Biochemist: How does a nanobody grip a surface that mixes greasy side chains with charges and backbone polar groups, spread over helices, strands and loops? That is the problem posed by this site on a DUF1273 domain-containing protein from Clostridia.

The target sequence is: MEATEKRSKTCCFSGHRELPAEKVQQLAAEIEKAVRKLITKHGVCYFGVGGAIGFDTLVAKVLFRMRKSEFPQIKVILVYPFDGYTRWWTREQKREYRMLLPKYDKVVCVVDQGGKEAYLLRNRHLVEGSSYCIYYCTRKEGGTAYTVSYAKARGLHMVGLHV

The starting nanobody is: EVQLVESGGGLVQPGGSLRLSCTTSTSISRLNETGWYRQAPGKQRELVASILGSVITKYADSMKGRFTISRDNARNTVFLEMNNLTTEDTAVYYCNAKKYPSMWDDYEYWGQGTQVTVSS

Folding the sequences together gives this model.
Amino acid sequence: MEATEKRSKTCCFSGHRELPAEKVQQLAAEIEKAVRKLITKHGVCYFGVGGAIGFDTLVAKVLFRMRKSEFPQIKVILVYPFDGYTRWWTREQKREYRMLLPKYDKVVCVVDQGGKEAYLLRNRHLVEGSSYCIYYCTRKEGGTAYTVSYAKARGLHMVGLHV
Amino acid sequence: EVQLVESGGGLVQPGGSLRLSCTTSTSISRLNETGWYRQAPGKQRELVASILGSVITKYADSMKGRFTISRDNARNTVFLEMNNLTTEDTAVYYCNAKKYPSMWDDYEYWGQGTQVTVSS
């Protein structure tokens, strides 16, 4: 169907690369609760994920668990910033990334050059492809704050997570 | 507006090898996915192999282990190394590229194809 119809059924995510370890379990539960509401009450079936460590990886894991156990119809789309963006990650982070990678329904790279601008452009593409945004933002500045601001200005239905 | 030019096809004996090349008219790093499809006489076009960016590869099950896809960004070229060829591999091989300017806007480009014939 048309890109506009798909966008209307799409949720993106924005959150920090560093998560307080003691809050990860609660945050996963809040992600699941918000996602379930969007699926069941708003007909959302596409989920765009940025592929970074921290919040993005947690979201991907929650979505794959929910797809397997409850909502096999949902599609999870990875939008990553550039080839090789994981090159400086720890061995454990790279291993987890490789294990998750085949589970995505679609993988998209929207920028052909690395650098910090690539992450911002990736985030804007996630927002532009979506009508809903679930976010975890505890700072006034930085990439997450910028993305949340951009999503609000674009008129997305915003769902803030509180933990 | 993206042009794809294949080369390297031809006649080869069973058990032989070929390397197909596809050169892109734009920087290949701006193409999200590049790959190869084939169409044998009387059959539908099927995926052979594709590569997302320069790292993530997919192969049709029947080509696994015999064919290798790779990409050289500096030369704007995607390659298909075909080994242990059989007559079943006889087909026109088409280069394919996909560009995703956004999450939902997909553009697809095809080459004109190169013939591979495996015959004694």

Structural biologist: Every structure and change in binding here is computed, and none is measured. Numbering runs sequentially along each chain, not by an antibody scheme, and swaps always refer to the binder.

Biochemist: What does L52F/S102R/D106P do?

Structural biologist: The modelled interaction gets stronger, making this the running best. In CDR2, phenylalanine lies against target V107, as leucine did. In CDR3, the new arginine grazes target H125, while proline gives up a salt bridge to target K106. With three swaps together, none can take the credit.

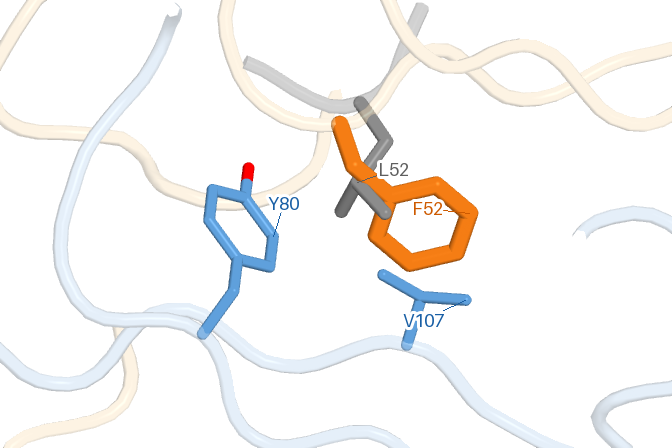
L52F beside target Y80 and V107, with the old side chain gray, the new one orange and target residues blue. In every panel, a dashed line is a polar contact in that particular model; a bond that most other predictions lack is treated as absent in the text.

Biochemist: And G53W/K58F/W104E?

Structural biologist: It comes out far behind in the prediction, with no reliable pose. Binder W104, in CDR3, had nestled among target A3, K6, R7, T10, Y46, I77 and G129, and glutamate would offer charge in place of that broad ring. But the CDR2 swaps also add bulk at 53 and remove K58's hydrogen bond to the target Y104 backbone, so blame is uncertain.

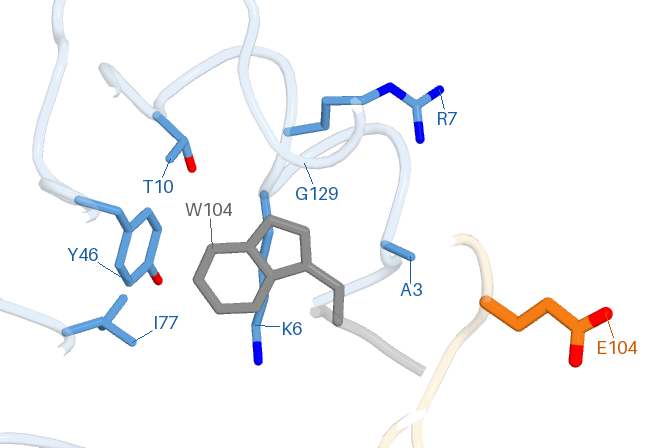
W104E laid onto the earlier pose, among target residues including T10, Y46 and I77.

Biochemist: What about F52Y alone?

Structural biologist: It is predicted to bind more weakly. Phenylalanine rested on target V107, whereas tyrosine only brushes target D105, K106 and V107. Perhaps the added hydroxyl sits poorly by this nonpolar strand residue.

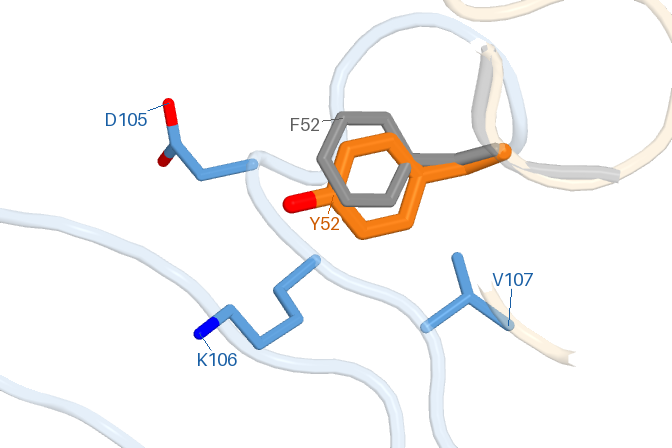
F52Y near target D105, K106 and V107, with the old binder laid onto the new pose.

Biochemist: How does F52L/W104Q/D105F fare?

Structural biologist: The modelled interaction gets much weaker, and no trustworthy pose emerges. Leucine at 52 worked in the starting pose, so suspicion falls on CDR3, where glutamine replaces the large ring and phenylalanine replaces an aspartate that only skimmed target A3.

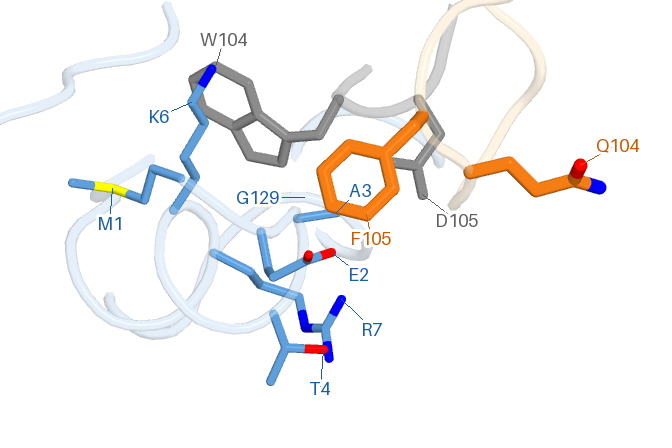
W104Q/D105F laid onto the earlier pose, near target A3, K6, R7 and G129.

Biochemist: Then Y100M?

Structural biologist: That falls far behind in the prediction, without a dependable pose. This CDR3 tyrosine lay against target K106 and V108. Methionine is hydrophobic but flexible, so the flat ring, or its hydroxyl, probably matters.

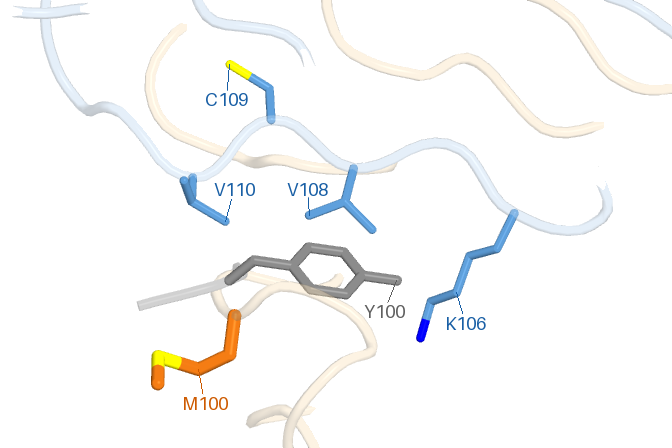
Y100M laid onto the earlier pose, beside target K106 and V108.

Biochemist: What happens with P101Y/R102P/M103S?

Structural biologist: Predicted binding is much weaker, and the placement is uncertain. Binder M103 had touched target I77 and G129, a reach serine lacks. Moving the proline along by one residue could also reshape CDR3, and these effects cannot be separated.

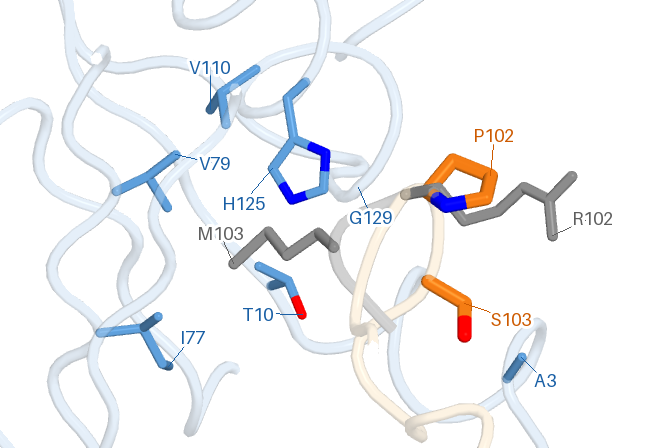
M103S and R102P, with target residues including I77, H125 and G129.

Biochemist: And G53H/I56N/M103T?

Structural biologist: It comes out behind in the prediction. The pose shifts, and all three residues form hydrogen bonds: histidine to target Y80, asparagine to the backbone of target L101 and Y104, and threonine to target H125 and K106. However, isoleucine's packing on target Y80 and L101 goes, as does methionine's on I77 and G129. The polar gains may not repay the cost of shedding water and losing nonpolar contact.

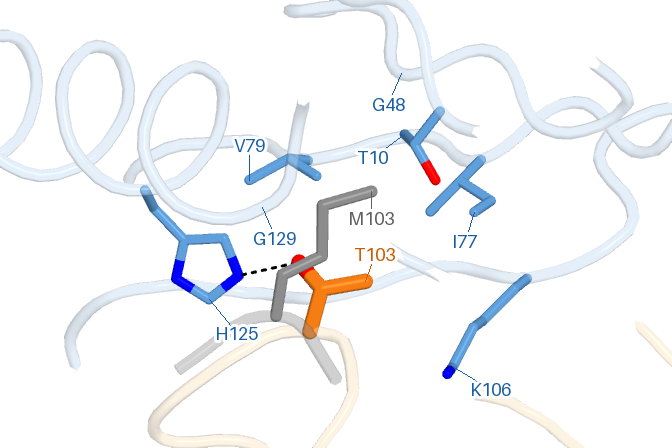
M103T, with target residues including I77, K106 and H125.

Biochemist: What about R30K, in CDR1?

Structural biologist: The modelled interaction is essentially unchanged, so the running best keeps arginine. Both positive side chains make only glancing contact with target D112.

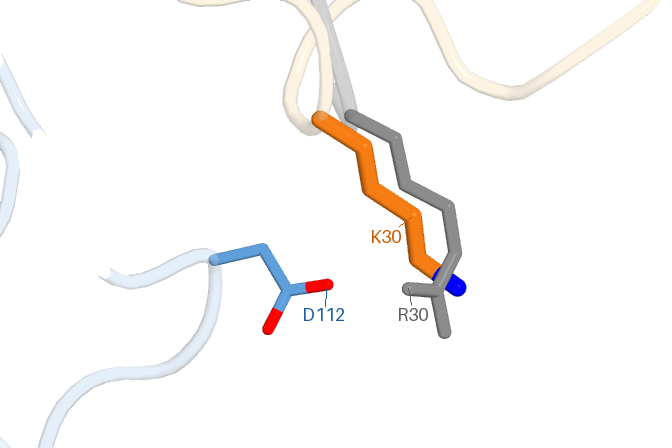
R30K beside target D112.

Biochemist: And N32D, in the same loop?

Structural biologist: It is predicted to bind much more tightly and becomes the running best. Aspartate keeps the hydrogen bond to the target C109 backbone, while its packing moves from C109 to V108. The pose shifts, settling binder R30 against target D112, binder V55 against target P102, and binder I56 against target Y104, though some other packing is lost. A charged acceptor may suit that backbone better, but the gain could also come from the repositioning.

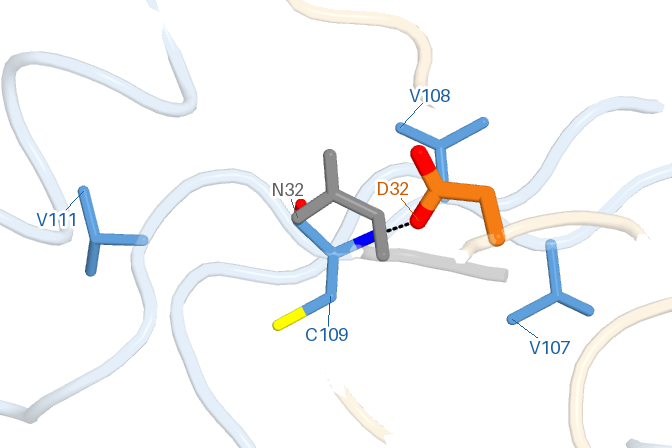
N32D beside target V107, V108 and C109.

Biochemist: What does I56V do?

Structural biologist: The variant comes out ahead in the prediction and is the new running best. Isoleucine touched target Y104 and V107; valine keeps V107 and trades Y104 for target P102 and D105. A smaller nonpolar branch may let CDR2 sit more snugly.

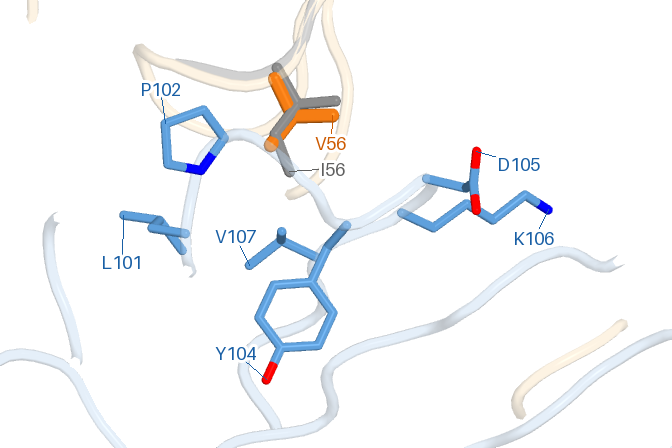
I56V among target P102, Y104, D105 and V107.

Biochemist: How about D32E?

Structural biologist: The modelled interaction gets far weaker, with no credible pose. The charge is the same, so length is the likely trouble: an extra methylene could carry the carboxylate past the target C109 backbone, which both aspartate and asparagine reach.

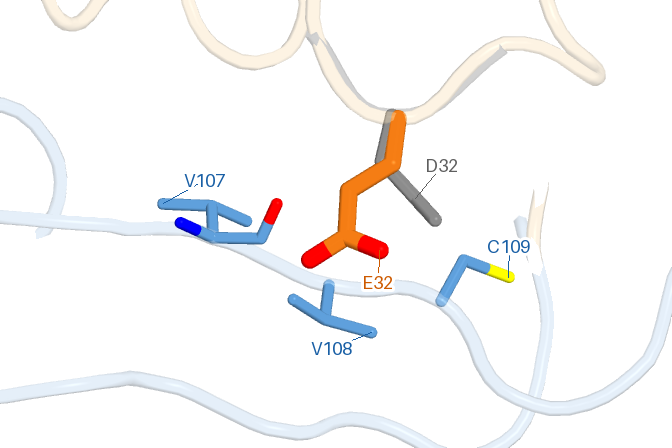
D32E laid onto the earlier pose, beside target V107, V108 and C109.

Biochemist: And P101R?

Structural biologist: It is predicted to bind much more weakly. Proline hardly met target H125, and arginine gains a backbone hydrogen bond there, but binder M103 loses its packing on that histidine. Proline's role may be to hold CDR3 in shape.

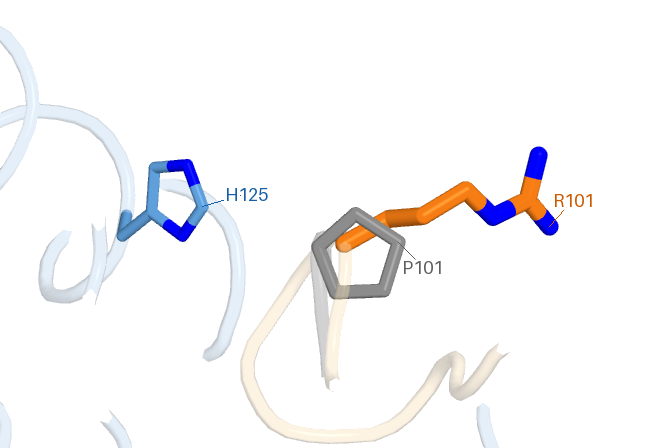
P101R beside target H125.

Biochemist: What if R102S restores the original serine?

Structural biologist: That lands far behind in the prediction, so arginine matters in this background. Both residues only graze target H125, so their own contacts do not explain it. The effect may be indirect: binder M103 slips off H125, and binder W104 loses a hydrogen bond to target T10.

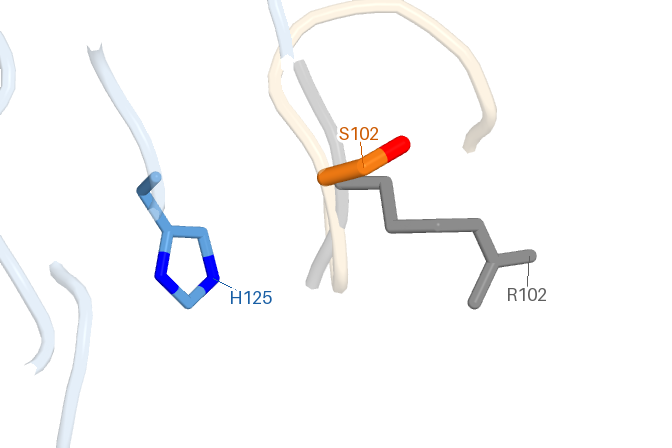
R102S beside target H125.

Biochemist: What comes of S29R/W104M/D105W?

Structural biologist: Much weaker predicted binding, and no convincing pose. Methionine cannot reproduce tryptophan's broad face or its ring hydrogen-bond donor. Yet bulky residues also replace CDR1's S29, which skimmed target D83, and binder D105, so the tryptophan's loss is only a likely cause.

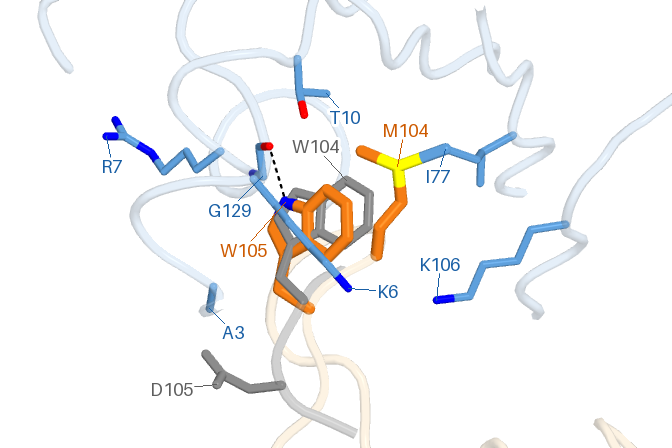
W104M/D105W, with target residues including A3, T10, I77 and G129.

Biochemist: And D105P by itself?

Structural biologist: The modelled interaction weakens greatly, and the binder cannot be placed with confidence. The aspartate's faint contact with target A3 does not account for that. Proline may distort the backbone beside binder W104, or the negative charge may matter.

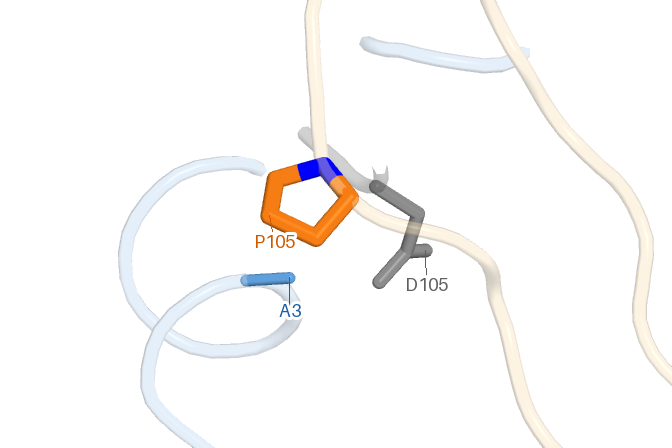
D105P near target A3.

Biochemist: What about P101D?

Structural biologist: It comes out far behind in the prediction. Aspartate brushes target H125 as proline did, but binder K99 loses its salt bridge to target D112, binder M103 its packing on H125, and binder W104 its bond to target T10. New contacts elsewhere evidently do not compensate. Since both charges fare poorly here, proline's rigidity is plausibly what counts.

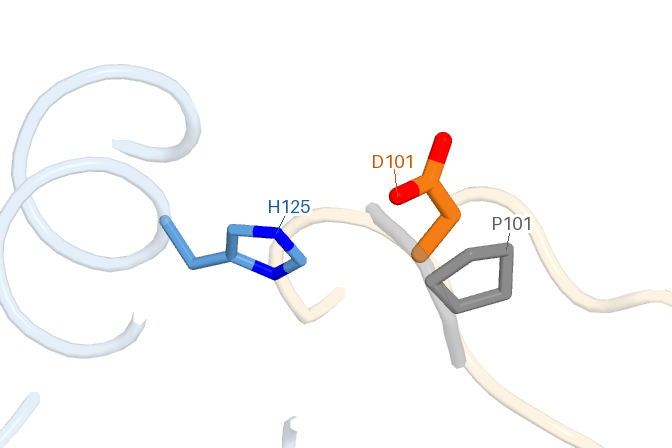
P101D beside target H125.

Biochemist: Which design is best overall?

Structural biologist: The one carrying N32D/L52F/I56V/S102R/D106P. It is predicted to bind much more tightly than the start, with a confidently modelled interface.

Its sequence is: EVQLVESGGGLVQPGGSLRLSCTTSTSISRLDETGWYRQAPGKQRELVASIFGSVVTKYADSMKGRFTISRDNARNTVFLEMNNLTTEDTAVYYCNAKKYPRMWDPYEYWGQGTQVTVSS

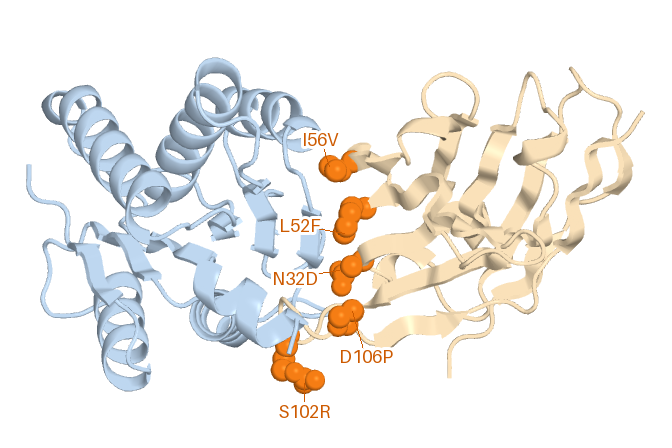
The final complex, with the target pale blue, the binder pale orange and side chains that differ from the start as orange spheres.

Biochemist: So what does this target want from a binder?

Structural biologist: In CDR3, the predictions favor tryptophan at 104, among target T10, Y46, I77 and G129, and methionine at 103, against target H125 and L126, though neither is ever swapped alone. They favor tyrosine at 100 on target V108, with P101, R102 and D105 apparently supporting the loop, while binder K99 pairs with target D112. CDR2 does best with nonpolar residues by target V107: phenylalanine at 52 and compact valine at 56. CDR1 prefers a short acid at 32, facing the target C109 backbone, and accepts arginine or lysine at 30.

The predictions argue against lengthening that acid, adding a hydroxyl at 52, putting a charge at 101 or a proline at 105, and trading nonpolar packing for extra hydrogen bonds.